# Reading a Helical Target Through Its Binder's Mutations

Target, a DUF2383 domain-containing protein from Acetobacteraceae: MRRSVTNSENDAYEKMVAGLRHAEEAAEELAMHRSDPMFMQIATNVGQMRERIIRVGHMAAVKRVGMG

Starting binder, a minibinder of 94 residues: RLSRAEARREEARLIQAFLSIVQQLADATGSPGDPRRDRLERFVERVAKRRGRTTFADVVAEFRDVVDELGDANLRKIAEAFQRLSEAFDELRS

Folding the sequences together gives this model.
Amino acid sequence: MRRSVTNSENDAYEKMVAGLRHAEEAAEELAMHRSDPMFMQIATNVGQMRERIIRVGHMAAVKRVGMG
Amino acid sequence: RLSRAEARREEARLIQAFLSIVQQLADATGSPGDPRRDRLERFVERVAKRRGRTTFADVVAEFRDVVDELGDANLRKIAEAFQRLSEAFDELRS
């Protein structure tokens, strides 16, 4: 199956990652507007949230395929 | 599809991470006593006090309402992005 094991689940994870990327970009934009390093820390924290969701989605996909 | 227990745990994690981000936004918005900062902090406190059931979608919708009241275009972009995140999470559960 060249698409993936669970298309709707993979699509949901991809949408979550995209949403977090948009939030991250908005925080980065704020940092540039305000010249305030706290807004870059916020963008970093949103990025960490995005990375966690990527890992969760990847682990779910690996589990379904049965490969580690 | 996630199990109901897995979905509840993941939703709790999303809410916690989101509240942490909103608290940081509040800290960056102004000094203690700034009405905009106070409003954001009240939102965080109210959601945190819902030890009972709430959904990520409801929390994000309430945040969007707060941001609309503040009239901050940059915070609105953040709220809109989290709205899309909440919609995607609801798809994952269904």

What does the binder face? The target's site is almost entirely helical. Met16, Leu20, Ala23, Leu30, Met38, Phe39, Ile42, Val46 and Met49 give it a greasy surface, and charged residues lie among them: Glu9, Lys15, Glu29, Arg34 and Arg52. Asp36 sits in a loop.

The binder meets this surface mainly with helix 1 and helix 4. In the starting model, helix 1 covers Met38 through Arg52, while helix 4 runs along Ala12 through Leu30. Salt bridges lie around the greasy contacts.

Every structure and every outcome below is computed, not measured, so experiments could disagree. Each design is compared with the parent, the best design up to that point.

## Asn74 to Ile, Ile78 to Val, Leu92 to Arg

What happens when three helix 4 positions change at once, two to greasy side chains and one to a charged one? Predicted affinity falls by a large margin, and the parent stays. In the parent, Asn74 rests on the target's Leu30, Ile78 grazes Ala26 and Leu30, and Leu92 nestles against Glu9, Ala12 and Tyr13. The model offers no reliable placement for the new side chains. One plausible cost is Arg92, whose charge suits Ala12 and Tyr13 less well than leucine does.

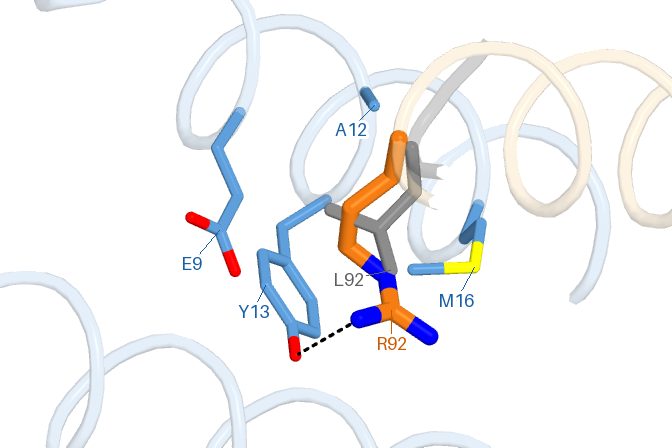
Leu92 to Arg on the binder, with the old side chain gray, the new one orange, and the target's Glu9, Ala12, Tyr13 and Met16 blue. Dashes in these pictures mark polar contacts in a single prediction; the text goes by what most predictions agree on, which may be fewer bonds.

## Gln24 to Glu, Asn74 to Ser, Lys77 to Arg

Can three polar residues be exchanged for other polar ones? This set is predicted to be harmless, with no real gain, so the parent stays. On helix 1, Glu24 keeps glutamine's contact with Ile42 and hydrogen bond to Asn45. On helix 4, Ser74 still touches Leu30, and Arg77 keeps lysine's salt bridge with Glu29 while adding Ala26. Leu14 loses Met16. The even result probably reflects how much of the chemistry is conserved.

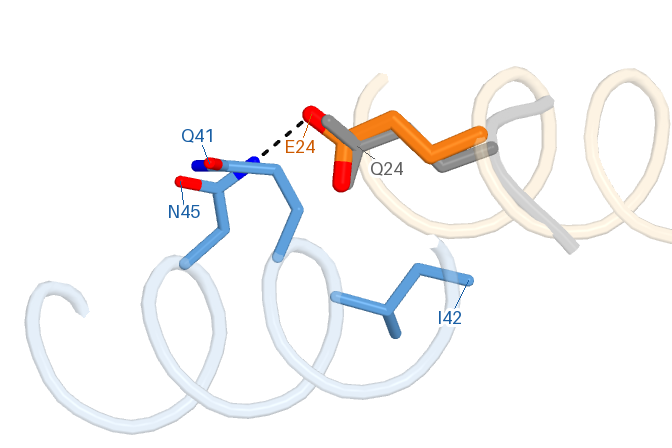
Gln24 to Glu on the binder, beside the target's Gln41, Ile42 and Asn45.

## Ala28 to Ile, Phe82 to Met, Leu85 to Met

What if the greasy contacts are kept greasy but reshaped? The modelled interaction gets much weaker, and the parent stays. Ala28, on helix 1, sits against the target's Met38 and Phe39. On helix 4, Phe82 covers Ala23 and Met49, and Leu85 covers Met16 and Leu20. The new contacts cannot be read, because the model is unsure where this binder sits. Perhaps shape matters here as well as greasiness, but the three mutations cannot be separated.

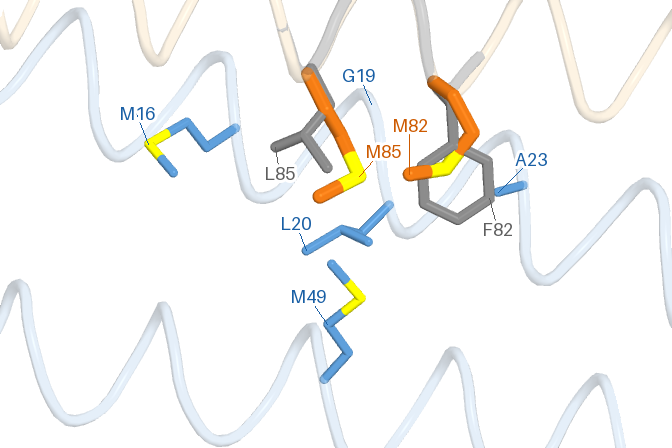
Leu85 to Met and Phe82 to Met, laid onto the earlier design's pose, with the target's Met16, Gly19, Leu20, Ala23 and Met49.

## Leu2 to Phe, Ala81 to Gln

Is there room for a larger residue in the leading loop and another on helix 4? Together they are predicted to be strongly harmful, and the parent stays. Leu2 only brushes the target's Tyr13, whereas Ala81 lies snugly on His22 and Ala23. No trustworthy pose shows where Phe2 and Gln81 go. Gln81 is bulkier and more polar than alanine, which may not suit a close contact with Ala23.

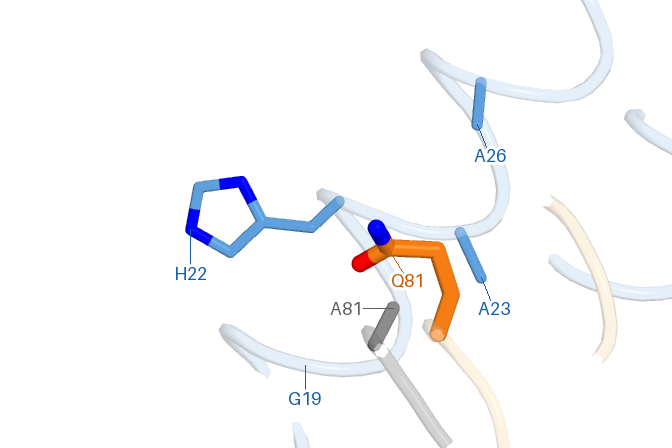
Ala81 to Gln on the binder, near the target's Gly19, His22, Ala23 and Ala26.

## Gln24 to Leu, Ile78 to Leu, Ala88 to Gly

What does the site make of two leucines and a glycine? Predicted affinity rises plainly, so Leu24, Leu78 and Gly88 are carried into the new parent. Leu24 gives up the hydrogen bond to the target's Asn45 but touches Met38, Gln41 and Ile42. Leu78 settles on Ala23 and Ala26, which Ile78 hardly used. Gly88 keeps only faint contact with Ala12, Lys15 and Met16, and Leu14 loses Met16. The added greasy contact may outweigh these losses, though no single mutation can claim the gain.

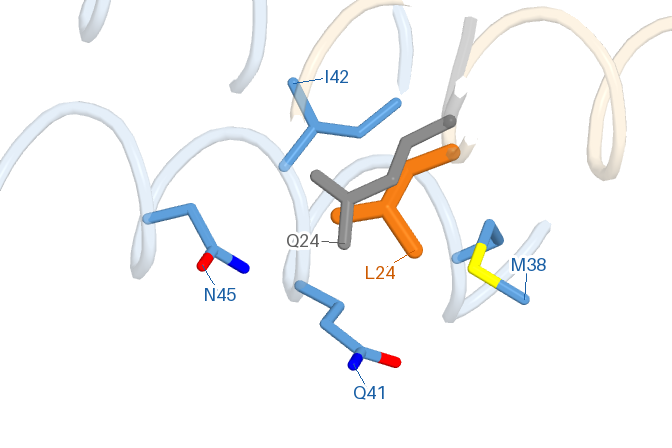
Gln24 to Leu on the binder, facing the target's Met38, Gln41, Ile42 and Asn45.

## Leu2 to Val, Arg13 to Ala, Leu75 to Lys

Arg13 sits close to a target arginine, so does removing it bring relief when Leu2 and Leu75 change too? The set is predicted to be badly harmful, and the parent stays. Arg13, on helix 1, lies along Arg52 despite their matching charges. Leu2 skims Glu9 and Tyr13, and Leu75, on helix 4, skims Leu30. With no dependable pose for the new binder, the contacts do not explain the size of the fall.

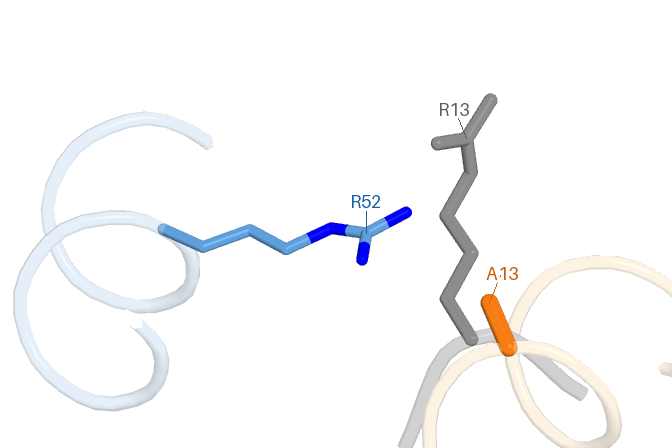
Arg13 to Ala on the binder, next to the target's Arg52.

## Leu14 to Thr, Leu85 to Phe

What if helix 1 gives up a leucine while helix 4 gains an aromatic ring? Predicted affinity rises by a large margin, and Thr14 and Phe85 join the parent. Leu14 was only grazing Met16, Met49 and Ile53, and Thr14 still skims Met49. Leu85 touched Met16 and Leu20; Phe85 holds both and reaches Met49 and Ile53. Elsewhere, Arg1 gains a backbone-to-backbone hydrogen bond with Ala60, Glu10 meets Val56, and Phe82 meets Leu20. The larger greasy surface of Phe85 is a likely contributor, but the pair is not separated.

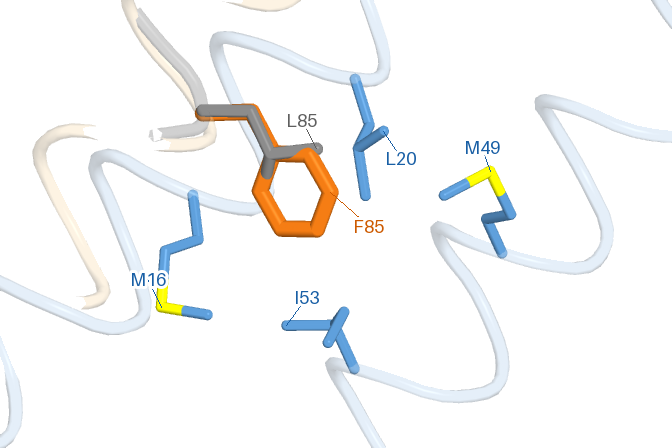
Leu85 to Phe on the binder, among the target's Met16, Leu20, Met49 and Ile53.

## Ala81 to Gln, Leu92 to Thr

Does helix 4 tolerate two more polar side chains? The modelled interaction gets far weaker, and the parent stays. Gln81 still rests on the target's His22 and Ala23, so its contact list does not change. Thr92 keeps Tyr13 but loses leucine's hold on Ala12 and Met16. Threonine is smaller and less greasy than leucine, which probably costs something here, although Gln81 may share the blame.

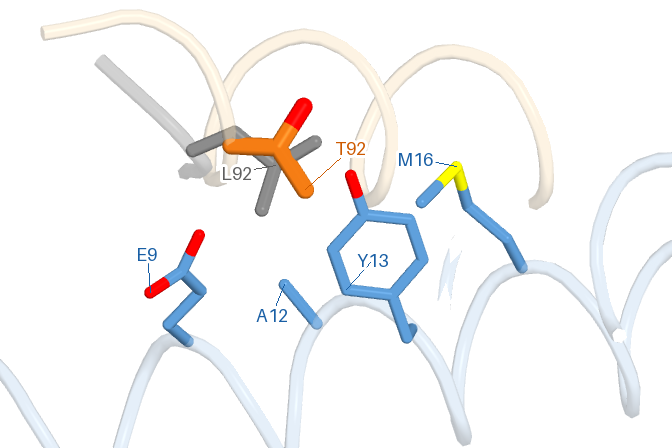
Leu92 to Thr on the binder, by the target's Glu9, Ala12, Tyr13 and Met16.

## Leu24 to Thr, Ala28 to Arg

Can helix 1 trade greasy surface for polarity and charge? Predicted affinity holds about level, so the parent stays. Thr24 keeps Met38 and Ile42 but drops Gln41. Arg28 stays against Met38 and Phe39 and forms a salt bridge with the target's Asp36. Ile21, meanwhile, loses Val46 and Met49. The new charge pair may roughly balance the lost greasy contact.

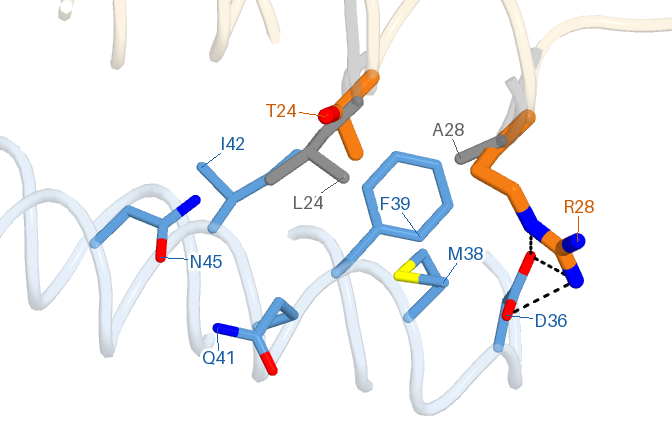
Ala28 to Arg and Leu24 to Thr on the binder, with the target's Asp36, Met38, Phe39, Gln41, Ile42 and Asn45.

## Arg13 to Ala, Ala17 to Gln, Ala73 to Pro

What follows when Arg13 shrinks, Ala17 grows, and a proline enters near the start of helix 4? The set is predicted to be harmless, and the parent stays. Ala13 barely meets the target's Arg52, but Gln17 hydrogen-bonds to Arg52 and keeps Met49. Position 73 has no steady target contact either way. Thr14 also gains a hydrogen bond to Arg52, and Leu2 gains Met59, while Ile21 and Phe82 lose Met49 and Leu25 loses Phe39. These gains and losses may simply cancel.

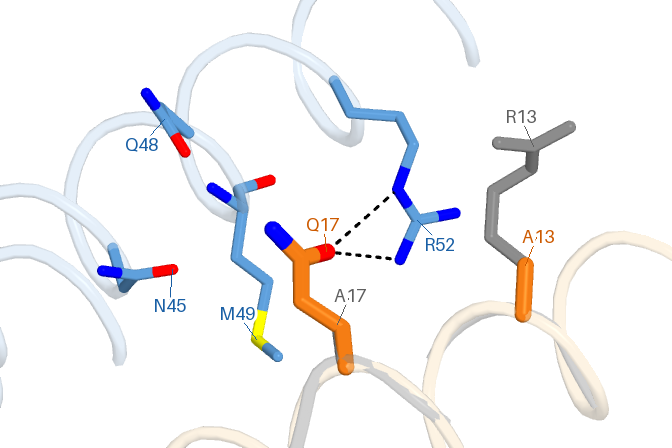
Ala17 to Gln and Arg13 to Ala on the binder, near the target's Asn45, Gln48, Met49 and Arg52.

## Glu10 to Pro, Phe18 to Tyr, Phe82 to Gln

How does the interface respond to a proline in helix 1, a hydroxyl on Phe18, and a polar residue at 82? Predicted affinity falls heavily, and the parent stays. Glu10 pairs with the target's Arg52 and touches Val56, Phe18 skims Met49, and Phe82, on helix 4, covers Leu20, Ala23 and Met49. The binder's new position is too uncertain to interpret. Proline commonly disturbs helices, and glutamine is a poor match for Phe82's greasy neighbors, so either could contribute.

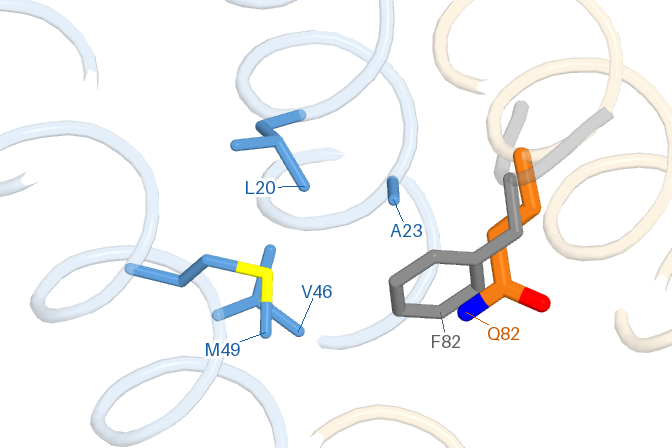
Phe82 to Gln on the binder, against the target's Leu20, Ala23, Val46 and Met49.

## Ala28 to Val, Gly88 to Trp

Do these small residues, one on each binding helix, have space to grow? The pair is predicted to be very harmful, and the parent stays. Ala28 lies on the target's Met38 and Phe39, and Gly88 just brushes Ala12 and Met16. The model cannot settle on a pose for the larger pair. Tryptophan is far bulkier than glycine and may crowd the site, but Val28 is not ruled out as a cause.

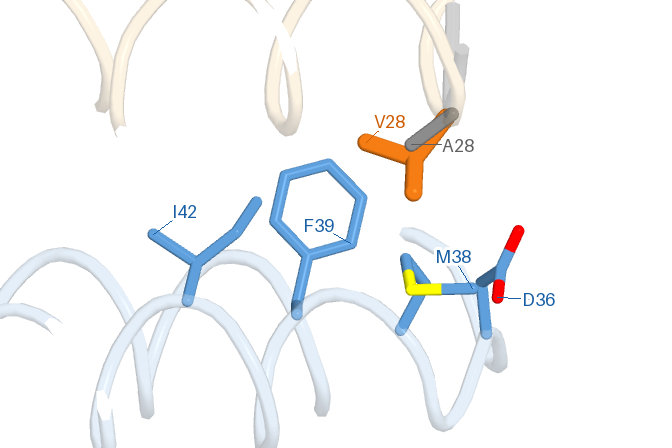
Ala28 to Val on the binder, with the target's Asp36, Met38, Phe39 and Ile42.

## Arg1 to Gly, Leu25 to Met, Leu78 to Asn

What is lost when the first residue loses its side chain and two leucines change? Predicted affinity falls by a large margin, and the parent stays. Gly1 retains the backbone-to-backbone hydrogen bond with the target's Ala60. Met25, on helix 1, keeps Ile42 but loses Phe39, while Leu24 gains Asn45. On helix 4, Asn78 only grazes Ala23, Ala26, Ala27 and Leu30, where Leu78 sat firmly on the two alanines. Asparagine's polarity probably suits that greasy patch poorly.

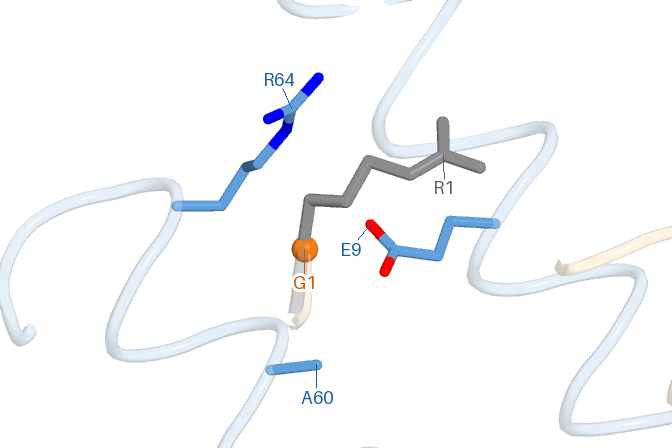
Arg1 to Gly on the binder, close to the target's Glu9, Ala60 and Arg64.

## Arg13 to Gln, Lys77 to Phe

Is it worth swapping two positive charges for an amide and a ring? The modelled interaction becomes much weaker, and the parent stays. Gln13 gains a hydrogen bond to the target's Arg52 in place of two like charges. Phe77, on helix 4, touches Ala26 but cannot keep lysine's salt bridge with Glu29. That lost charge pair is a reasonable suspect, especially as Arg77, which preserved it, appeared in a harmless set.

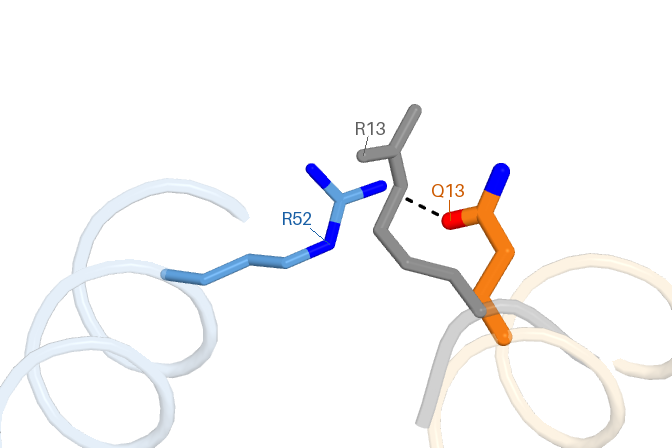
Arg13 to Gln on the binder, beside the target's Arg52.

## Asp27 to Glu, Asn74 to Asp, Phe89 to Ile

What do a longer acid, a new acid and a smaller greasy residue do together? Predicted affinity rises plainly, and Glu27, Asp74 and Ile89 enter the parent. Glu27, on helix 1, touches the target's Met38, where Asp27 had no steady contact. Asp74 stays on Leu30 and adds a salt bridge with Arg34. Ile89 keeps phenylalanine's contact with Met16. Arg1 now lies near Arg64, a like-charge approach that is unlikely to help. The new salt bridge may account for part of the gain.

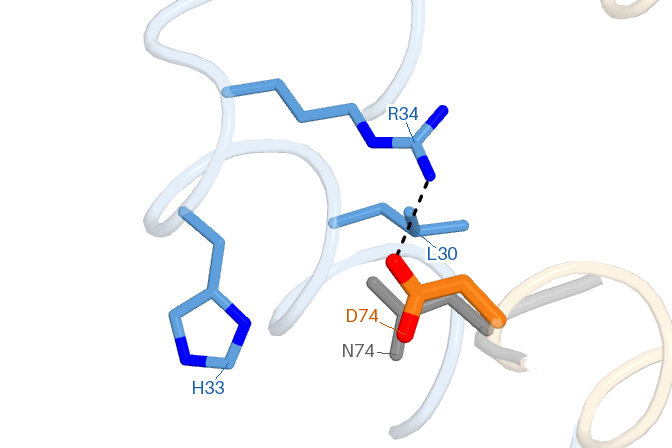
Asn74 to Asp on the binder, near the target's Leu30, His33 and Arg34.

## Arg1 to His, Arg4 to Pro, Asp72 to Tyr

Can the binder spare a salt bridge while its first residues change? Predicted affinity stays about the same, and so does the parent. His1 keeps the backbone-to-backbone hydrogen bond with the target's Ala60, and its backbone also bonds to Glu9. Position 4, near the start of helix 1, has no steady target contact before or after. Tyr72 merely skims Arg34, which Asp72 held in a salt bridge. Asp74 also pairs with Arg34 in the parent, which may soften that loss.

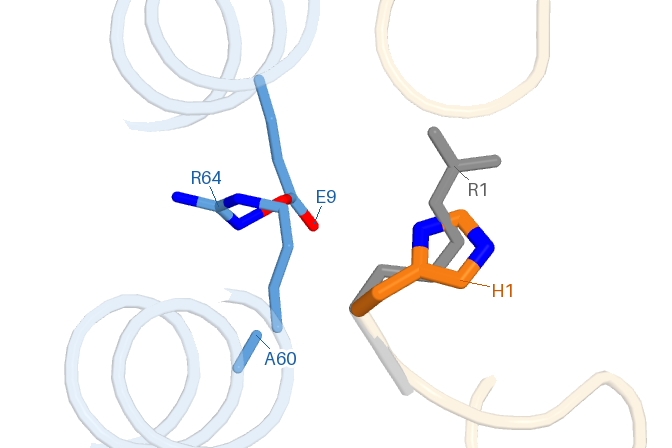
Arg1 to His on the binder, by the target's Glu9, Ala60 and Arg64.

## Ala81 to Ile, Arg84 to Val, Leu92 to Phe

If an aromatic ring can sit at 85, can one also sit at 92, with Ile81 and Val84 alongside? This set is predicted to be strongly harmful, and the parent stays. Phe92 keeps the target's Met16 but loses Glu9, Ala12 and Tyr13. Ile81 still meets His22 and Ala23, while Val84 loses arginine's faint touch on Lys15 and Gly19. Leu78 gains Leu30, but Phe82 loses Leu20 and Met49. A ring is not simply a larger leucine, and its different shape may fit less well here.

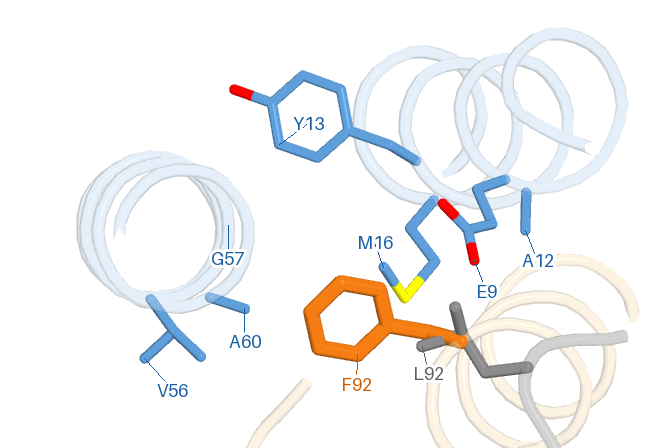
Leu92 to Phe on the binder, amid the target's Glu9, Ala12, Tyr13, Met16, Val56, Gly57 and Ala60.

## Leu24 to Trp, Glu87 to Lys, Glu91 to Ile

Does a big ring on helix 1 make up for two acids removed from helix 4? Predicted affinity falls plainly, and the parent stays. Trp24 holds the target's Gln41 and Ile42 and adds Met38. Glu87 and Glu91 both had salt bridges with Lys15; Lys87 has no steady contact, and Ile91 touches only Ala12 and Lys15. Leu2 gains Ala60, and Phe85 loses Met49. Losing both opposite charges around Lys15 is a likely cost.

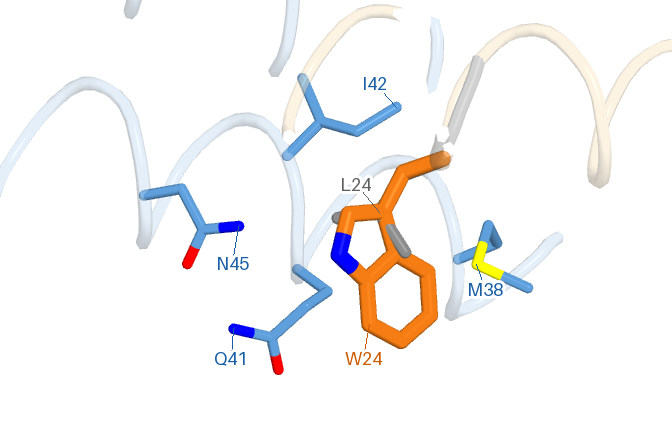
Leu24 to Trp on the binder, with the target's Met38, Gln41, Ile42 and Asn45.

## Asp74 to Ser, Phe85 to Leu, Ile89 to Met

What if helix 4 gives up its acid at 74 and its ring at 85, and takes methionine at 89? The modelled interaction gets plainly weaker, and the parent stays. Ser74 keeps the target's Leu30 but loses the salt bridge with Arg34. Leu85 holds Met16 and Leu20 but lets go of Gly19, Met49 and Ile53. Met89 still touches Met16, and Phe82 loses Leu20. The smaller greasy surface at 85 and the missing charge pair may both matter.

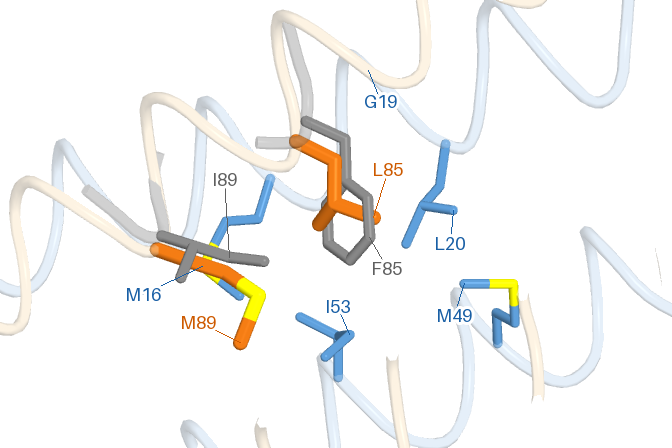
Phe85 to Leu and Ile89 to Met on the binder, near the target's Met16, Gly19, Leu20, Met49 and Ile53.

## The best design

The last parent, carrying Thr14, Leu24, Glu27, Asp74, Leu78, Phe85, Gly88 and Ile89, is the overall best, with predicted affinity far above the start: RLSRAEARREEARTIQAFLSIVQLLAEATGSPGDPRRDRLERFVERVAKRRGRTTFADVVAEFRDVVDELGDADLRKLAEAFQRFSEGIDELRS

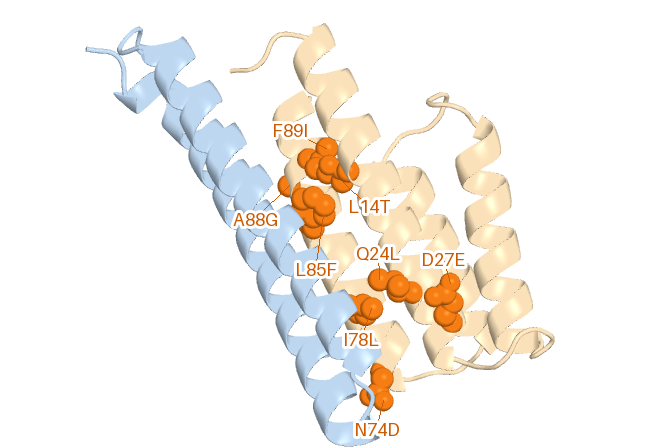
The whole final complex, with the target pale blue, the binder pale orange, and side chains that differ from the start shown as orange spheres.

## What this target wants from a binder

Which positions carry the interface? The predictions favor a greasy stripe on helix 4: Leu78, Ala81, Phe82, Phe85, Ile89 and Leu92, set against the target's Met16, Leu20, Ala23 and neighboring residues. At 85, phenylalanine appears in a large gain, and leucine's return appears in a decline. At 81, 82 and 92, every replacement tried belongs to a much weaker set, so the original residues look safest.

On helix 1, the predictions favor a small residue at 28, though arginine also appears in a harmless set. Position 24 is more forgiving: leucine accompanies a gain, but glutamate and threonine appear in level results.

Where does charge belong? The predictions favor acids at 74, 87 and 91, facing Arg34 and Lys15, and a positive residue at 77, facing Glu29. The salt bridge at 72 seems more expendable, and Arg13 has mixed evidence.

What should be avoided? Polar residues at 78, 82 and 92, tryptophan at 88, and proline at 10 all appear in much weaker sets. Yet every design changes several residues together, so these are leanings to test one mutation at a time, not settled rules.